A nanobody against the LigA subunit domain of an Emcibacter dioxygenase

Our starting design is a nanobody that sits against a largely helical surface of its target, an extradiol ring-cleavage dioxygenase LigAB LigA subunit domain-containing protein from Emcibacter. Every structure and binding outcome here is predicted, and none is measured.

Target sequence: MSVNALEAALWQLYLHPGDADSFRSDAASYAADYRVTDKERELLVSVDVMGLIDHGVNSLLVLMAFQTIYGPERLHDYFDIVNAPAA

Starting nanobody: QVQLQESGGGLVQAGGSLRLSCAASGHTSSINRTGWFRQAPGKEREFVGAILMINNYISYADSVKDRFTISRDNAKNTVYLEMNNLKPEDTAVYYCAASSSIRSGYRTAEEYDYWGQGTQVTVSS

Predicted structure:
Amino acid sequence: MSVNALEAALWQLYLHPGDADSFRSDAASYAADYRVTDKERELLVSVDVMGLIDHGVNSLLVLMAFQTIYGPERLHDYFDIVNAPAA
Amino acid sequence: QVQLQESGGGLVQAGGSLRLSCAASGHTSSINRTGWFRQAPGKEREFVGAILMINNYISYADSVKDRFTISRDNAKNTVYLEMNNLKPEDTAVYYCAASSSIRSGYRTAEEYDYWGQGTQVTVSS
Repeated sequence: MSVNALEAALWQLYLHPGDADSFRSDAASYAADYRVTDKERELLVSVDVMGLIDHGVNSLLVLMAFQTIYGPERLHDYFDIVNAPAA
Repeated sequence: QVQLQESGGGLVQAGGSLRLSCAASGHTSSINRTGWFRQAPGKEREFVGAILMINNYISYADSVKDRFTISRDNAKNTVYLEMNNLKPEDTAVYYCAASSSIRSGYRTAEEYDYWGQGTQVTVSS
């Protein structure tokens, strides 16, 4: 149930530029509208790519949300994160 | 290249307040997060708080979150750490740090590329 709410929050960022703008303006307030756990809220507001994927969020959705928030010019950072050697 | 300069440190009595500044220069538009760390004598560098520039999310270490406030002034390329109700255990050298790379985390020193030289904060009882 919380994973579904977390994915809904990410999906809205992709679908609605106004929601993405709200998230960029005040991520904590944006996240407060969703019924997610404290851990899920932190993953969302920090846009923690590997944390979201490891939590079970659809990886394509994580990519789409990342690109929406940071823009396509930062997409190489996304792939650097997901392709990094395990620590 | 980014350069960071802390200021505002000093000696203060317990219960007092200080405001630290972290002024950034150089390629400041590339900064995507700014963090505050501190190091007391004989201890490891400790996370204090950070601001994520993309969405203004601010996070604090549990030990300080009711007493410290992070803010920013984009016109001056400056991030502030307002410290209230200071305690002797807050005595440390305070460092600001910045990263231009997007990283999964922000709570460890390894996540940051640029560091200031530090400013001493001393809290007397």

Numbering runs sequentially along each chain, with no antibody scheme. The binder's CDR2 loop lies across target residues Phe23 to Ala27, Glu42 to Ser46, and Tyr70. Its CDR3 reaches Phe66, Tyr70, Arg74 and Asp77, along with Glu42 and Ser46. Each trial makes replacements in the binder and is compared with the baseline, the best design so far.

We begin with p.Leu52Ala and p.Ser101Thr. Leu52 rests against target Ser46, while Ser101 only grazes target Arg74. Together the changes are predicted to hurt binding. Ala52 has no lasting contact and Thr101 stays peripheral, so alanine may simply be too short to reach the target.

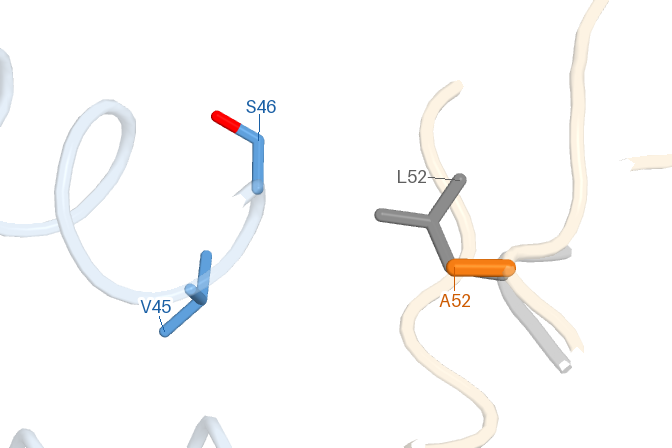
p.Leu52Ala beside target Val45 and Ser46, with the old side chain gray, the new one orange and target residues blue. Each close-up shows one of several predicted models, with close polar atoms joined by dashes; only those that persist from model to model count as bonds in the text.

Next come p.Ile54Leu and p.Tyr106Asn. Ile54 leans on target Tyr70, and Tyr106 covers target Glu42 and Ser46, hydrogen bonding to the glutamate. This variant is expected to lose much of its affinity. No reliable pose emerges, perhaps because asparagine cannot stand in for a broad ring, though leucine's different branching could also matter.

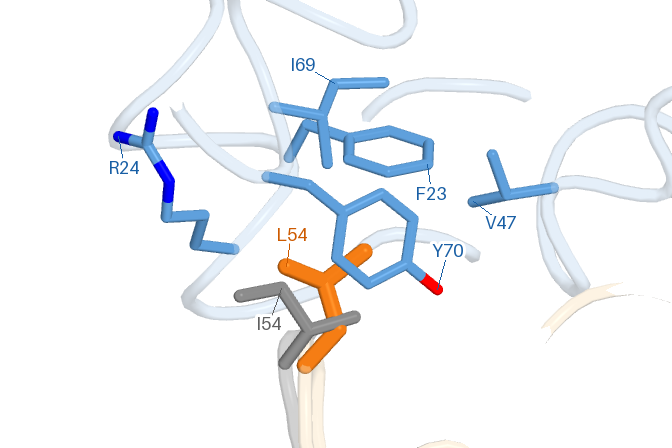
p.Ile54Leu near target Arg24, Ile69 and Tyr70.

Now take p.Asn55Met and p.Ser104Tyr. Asn55 nestles against target Phe23, Arg24 and Ala27 and hydrogen bonds to the backbones of Ala27 and Val45. Ser104 brushes target Asp48, Met50 and Ile81. Against the baseline, predicted binding is weaker. Met55 still packs but loses the Val45 bond, as befits a side chain with no amide, and Tyr104 finds no stable contact. Either could be responsible.

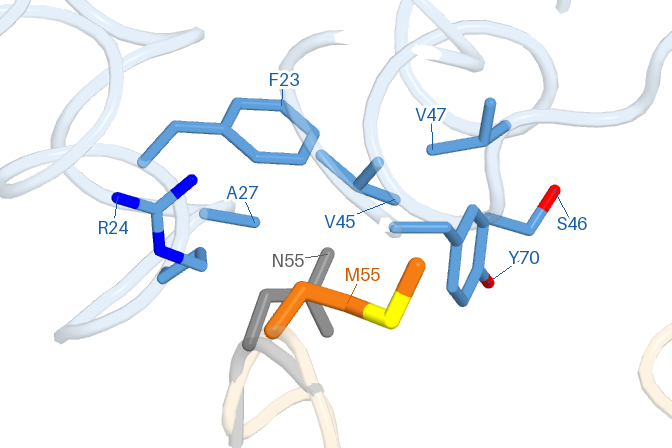
p.Asn55Met among target Phe23, Ala27, Val45 and Val47.

Consider p.Ser100Glu with p.Ile102Arg. The backbone of Ser100 bonds to target Arg74, and Ile102 sits among target Phe66, Tyr70, Arg74 and Asp77. Modelled recognition is far poorer than the baseline's, and the binder cannot be placed with confidence. A long, charged arginine plausibly fits badly against those aromatic rings, although the glutamate may contribute.

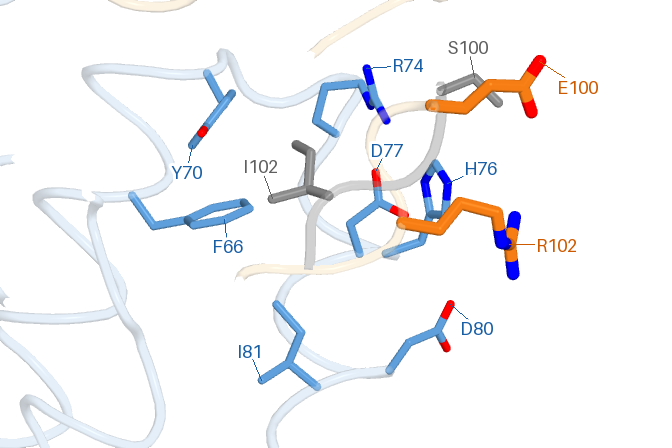
p.Ile102Arg and p.Ser100Glu, laid onto the baseline pose, near target Phe66, Tyr70, Arg74 and Asp77.

The following trial pairs p.Asn55Arg with p.Ser104Gly, altering the asparagine bonded to target Val45 and the serine skimming target Asp48. On this prediction, binding would be much weaker. With no dependable pose, we can only suspect that arginine crowds the site beside target Arg24, or that glycine loosens CDR3.

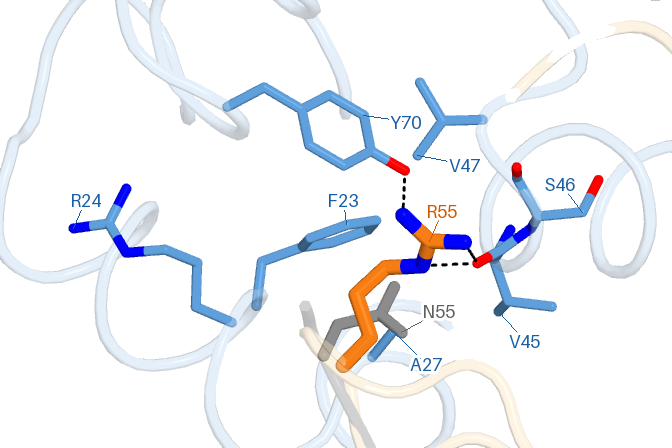
p.Asn55Arg near target Phe23, Arg24, Ala27 and Val45.

With p.Ile54Met and p.Tyr106Arg, we return to the residues lying on target Tyr70 and on target Glu42 and Ser46. Predicted affinity decreases sharply, and the pose is uncertain. Arginine could in principle pair with Glu42, but that apparently does not compensate for giving up a ring and a branched side chain together.

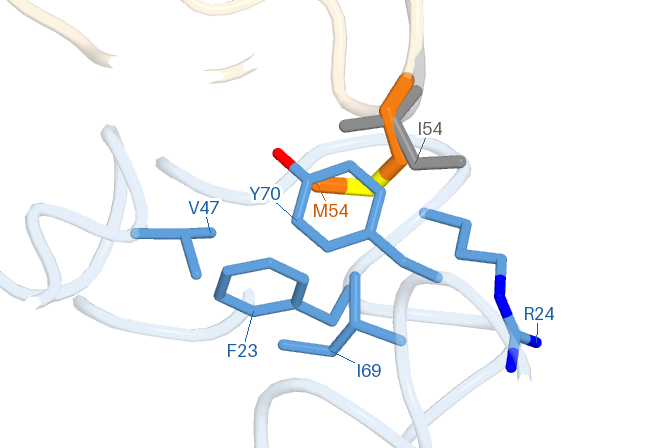
p.Ile54Met near target Arg24, Ile69 and Tyr70.

Then we have p.Ile54Pro and p.Tyr57Arg. Ile54 contacts target Tyr70, while Tyr57 lies on target Glu42 and Val45 and hydrogen bonds to Glu42. The pair is predicted to hurt binding badly. No trustworthy complex forms; proline may distort CDR2, and arginine may pack less well than the ring.

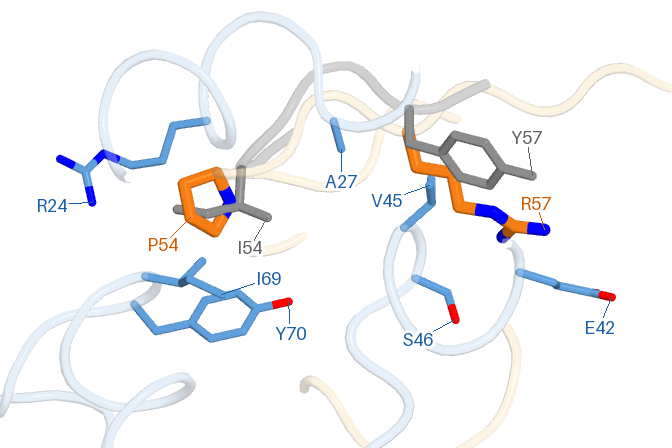
p.Ile54Pro and p.Tyr57Arg near target Glu42, Val45 and Tyr70.

Next, p.Tyr57Phe removes the hydroxyl that bonds to target Glu42, and p.Ile102Gln replaces the residue lying against target Phe66 and Tyr70. The variant is expected to lose a great deal of affinity. Again the placement is unreliable. A polar side chain at 102 is a reasonable suspect, but we cannot separate it from the missing hydroxyl.

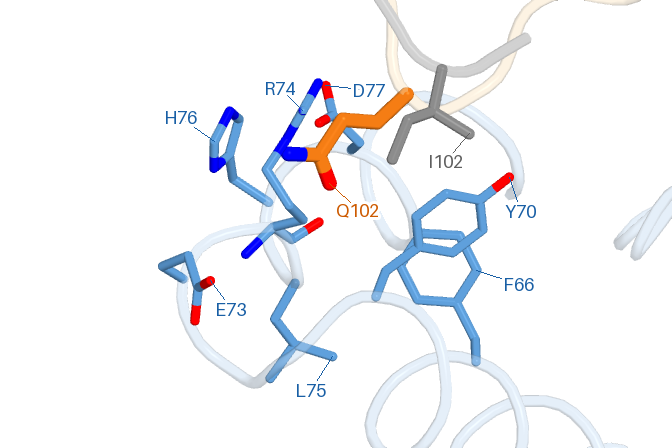
p.Ile102Gln, laid onto the baseline pose, near target Phe66, Tyr70, Arg74 and Asp77.

Now we try p.Ser101Arg, where serine just reaches target Arg74, and p.Ile102Val at that same aromatic patch. Against the baseline, predicted binding is about equivalent. Arg101 forms salt bridges with target Asp77 and Asp80, and Val102 keeps the aromatic contacts while its backbone bonds to Asp77. However, CDR2 loses bonds to target Ser25 and Ala27, which may offset the gains. The starting design remains the baseline.

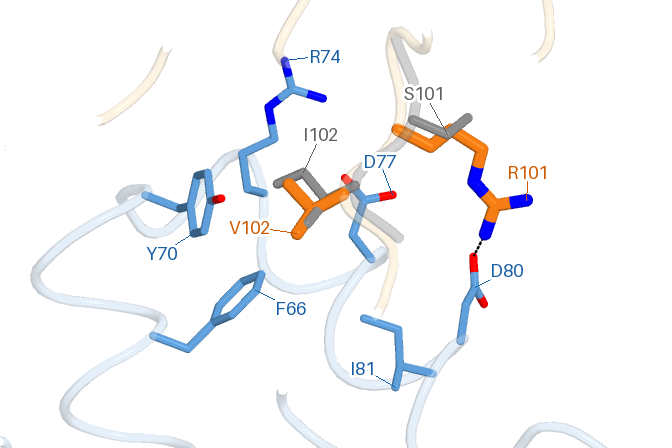
p.Ile102Val and p.Ser101Arg near target Phe66, Tyr70, Asp77 and Asp80.

We turn to p.Asn32Asp and p.Tyr106Phe. Asn32, in CDR1, hardly meets target Arg74, while Tyr106 packs over target Glu42 and Ser46 and bonds to Glu42. Modelled recognition is improved, and both replacements enter the baseline. Asp32 hydrogen bonds to target Tyr70, a good partner for a carboxylate. Phe106 keeps the packing without the hydroxyl, and binder Arg107 now forms a salt bridge with Glu42. Binder Ser104 bonds to target Asp48 and the Met50 backbone. These gains seem to outweigh the loss of CDR2's bonds to target Ser25 and Ala27.

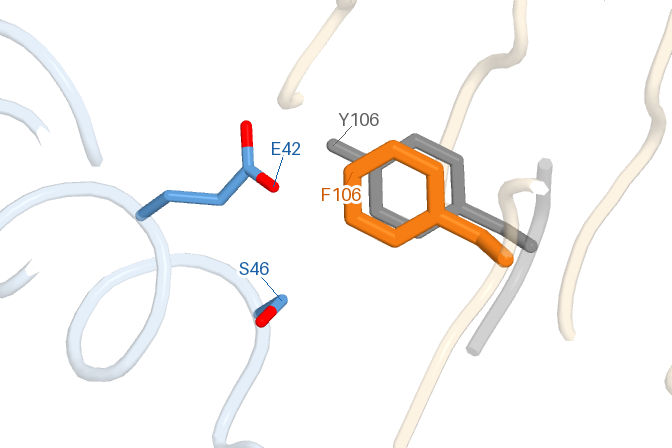
p.Tyr106Phe beside target Glu42 and Ser46.

On that background come p.Ser101Lys and p.Ile102Val. Ser101 skims target Arg74 and Asp77, and Ile102 packs against both, plus Phe66 and Tyr70. On this prediction, binding would be stronger, so both are carried forward. Lys101 makes only glancing contact. Val102 again gains a backbone bond to Asp77, and the backbone of binder Ser30 bonds to Arg74, although binder Tyr57 loses its bond to target Glu42. The smaller valine may let the loop settle closer, but it was no clear gain alongside Arg101, so context matters.

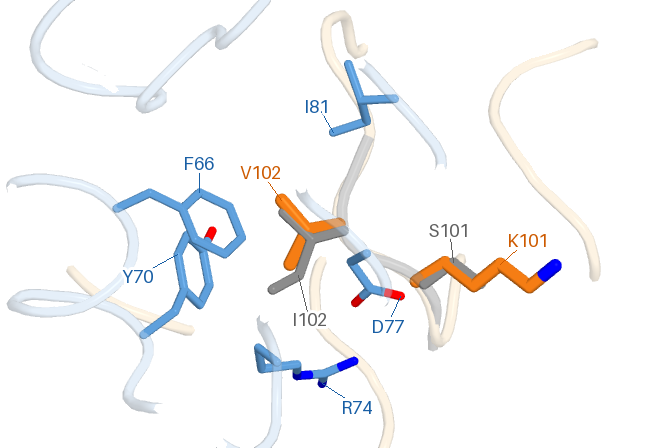
p.Ile102Val and p.Ser101Lys near target Phe66, Tyr70, Arg74 and Asp77.

Next are p.Ser30Gln and p.Asp32Glu, at residues bonded to target Arg74 and Tyr70 respectively. Predicted affinity is roughly maintained, and the baseline stands. Both bonds survive, probably because position 30 uses its backbone and glutamate still offers a carboxylate.

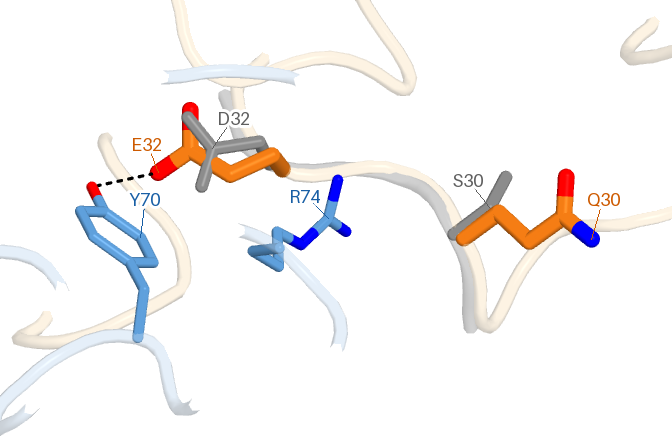
p.Asp32Glu and p.Ser30Gln beside target Tyr70 and Arg74.

Back in CDR2, we make p.Leu52Phe and p.Ile54Val. Leu52 touches target Ser46, and Ile54 touches target Ile69 and Tyr70. The changes are predicted to help binding, and both join the baseline. Each keeps its partners, while binder Asn55 and Asn56 regain their bonds to the backbones of target Ala27 and Ser25. A larger residue near a smaller one may seat the loop better.

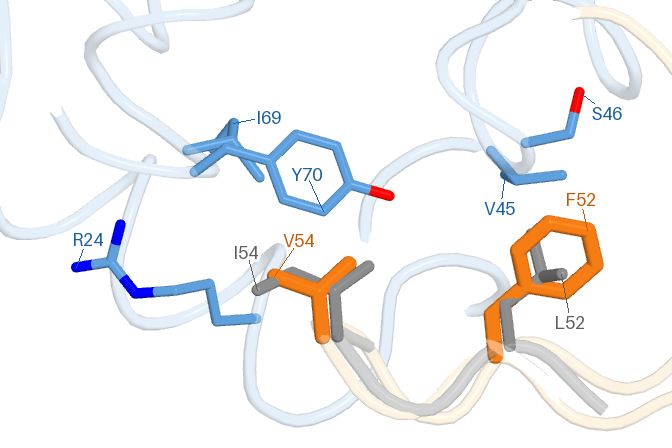
p.Ile54Val and p.Leu52Phe near target Ser46, Ile69 and Tyr70.

Now p.Val54Ile restores isoleucine where valine meets target Ile69 and Tyr70, and p.Arg107Lys alters the salt bridge partner of target Glu42. The variant is expected to keep about the same affinity, leaving the baseline unchanged. Ile54 packs on target Arg24 and Tyr70, and Lys107 preserves the bridge. Either beta-branched residue seems acceptable at 54, and either positive charge at 107.

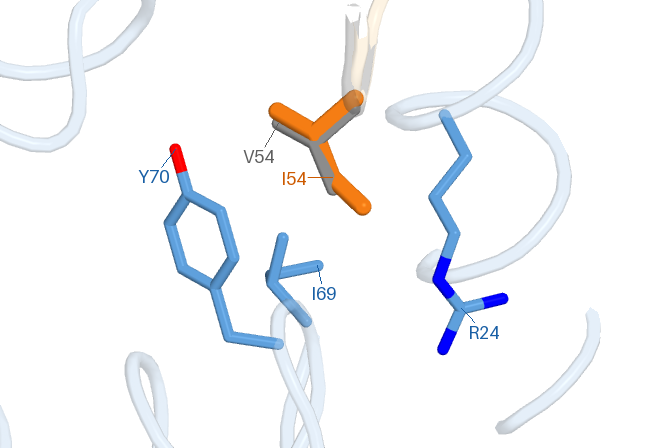
p.Val54Ile near target Arg24, Ile69 and Tyr70.

Consider p.Ile31Met with p.Phe106Ser. Ile31 grazes target Arg74, whereas Phe106 covers target Glu42 and Ser46. Against the baseline, predicted binding is weaker. Met31 remains marginal, Ser106 loses steady contact, and binder Arg107 no longer bridges to Glu42. The ring probably supplies packing and helps position its neighbor.

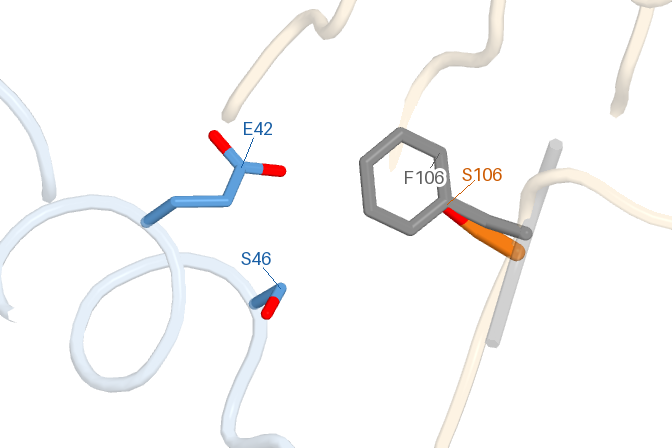
p.Phe106Ser beside target Glu42 and Ser46.

Then come p.Asp32Asn and p.Val102Leu. Asp32 bonds to target Tyr70, and Val102 packs on target Phe66, Tyr70 and Asp77, its backbone bonded to Asp77. Modelled recognition is far poorer. Asn32 bonds to target Arg74 instead, and Leu102 still packs, but the backbone bonds from binder positions 30 and 102 disappear. Lost charge, added bulk or both may unsettle this region.

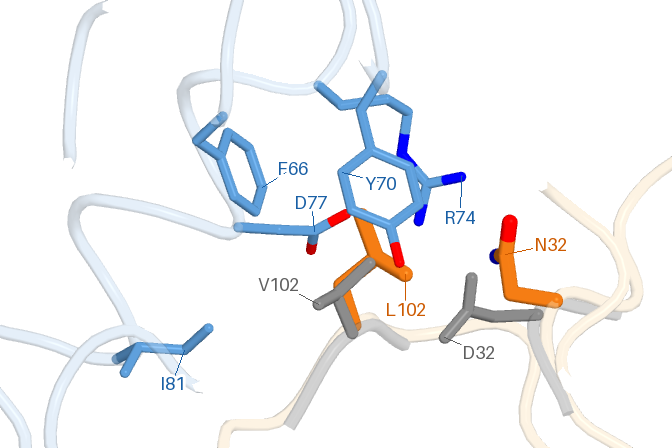
p.Val102Leu and p.Asp32Asn near target Phe66, Tyr70, Arg74 and Asp77.

Here p.Val102Leu, at that same patch, is paired with p.Asn55Gln, where asparagine bonds to target Ala27 and Val45. On this prediction, binding would be little different, and the baseline stays. Gln55 keeps both bonds and adds one to Tyr70. Leu102 retains its bond to target Asp77, while binder Asp32 trades Tyr70 for a salt bridge with target Arg74. Leucine can therefore be tolerated, which points to losing the aspartate as the likelier problem in the previous trial.

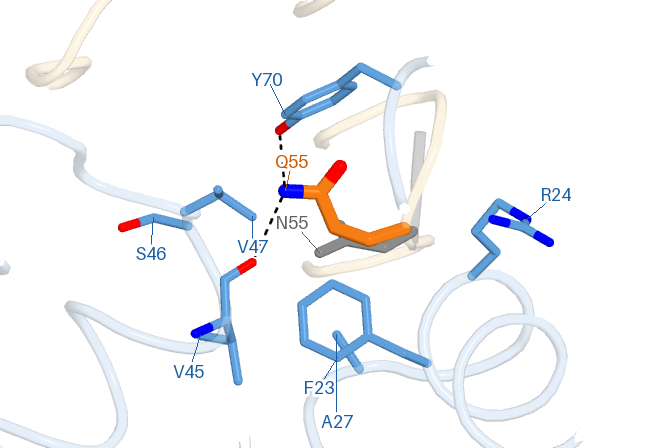
p.Asn55Gln among target Phe23, Ala27, Val45 and Tyr70.

We now take p.Ser104Tyr and p.Phe106Asn. Ser104 bonds to target Asp48 and Met50, and Phe106 lies over target Glu42 and Ser46. Predicted affinity decreases steeply. Tyr104 leans on Met50 but makes neither bond, and Asn106 holds no lasting contact. Both positions appear to lose the side chain size that suited them.

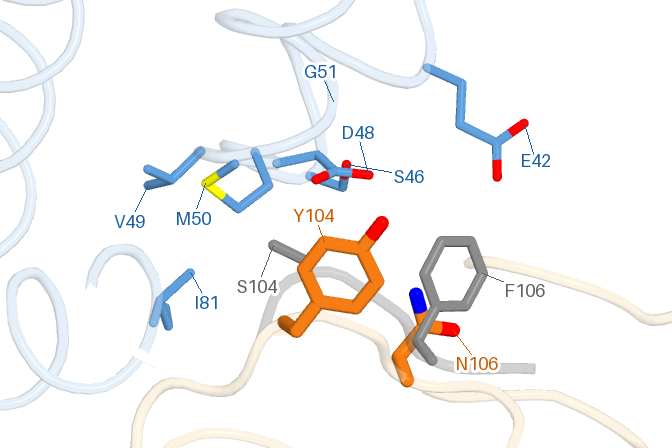
p.Ser104Tyr and p.Phe106Asn near target Glu42, Ser46, Asp48 and Met50.

The best design overall carries p.Asn32Asp, p.Leu52Phe, p.Ile54Val, p.Ser101Lys, p.Ile102Val and p.Tyr106Phe. It is predicted to bind far better than the start, with a confidently modelled interface.

Final nanobody: QVQLQESGGGLVQAGGSLRLSCAASGHTSSIDRTGWFRQAPGKEREFVGAIFMVNNYISYADSVKDRFTISRDNAKNTVYLEMNNLKPEDTAVYYCAASSKVRSGFRTAEEYDYWGQGTQVTVSS

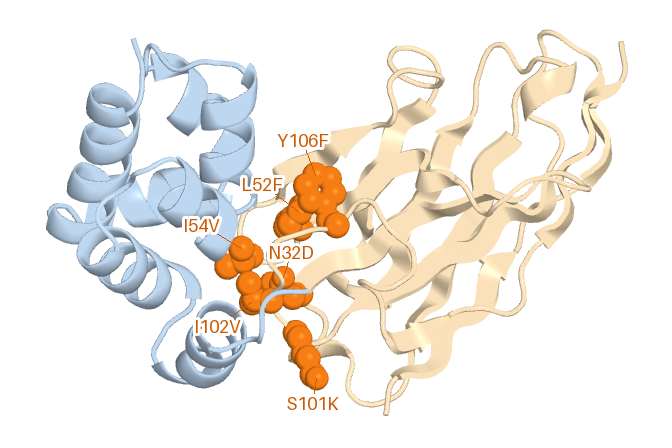
The final complex, with the target pale blue, the binder pale orange and side chains that differ from the start as orange spheres.

So what does this target want? Replacements came in pairs, so individual preferences are inferences. The predictions favor an aliphatic residue at binder position 102 against target Phe66 and Tyr70, a carboxylate at 32 near Tyr70 and Arg74, and valine or isoleucine at 54. Around target Glu42 and Ser46, they favor a ring at 106, a positive charge at 107, a large hydrophobic residue at 52 and the retained tyrosine at 57. An amide at 55 suits the backbone of target Val45, and serine at 104 suits target Asp48 and Met50. They argue against polar or charged residues at 102, giving up the ring at 106, alanine at 52, tyrosine at 104, and arginine at 55 or 57.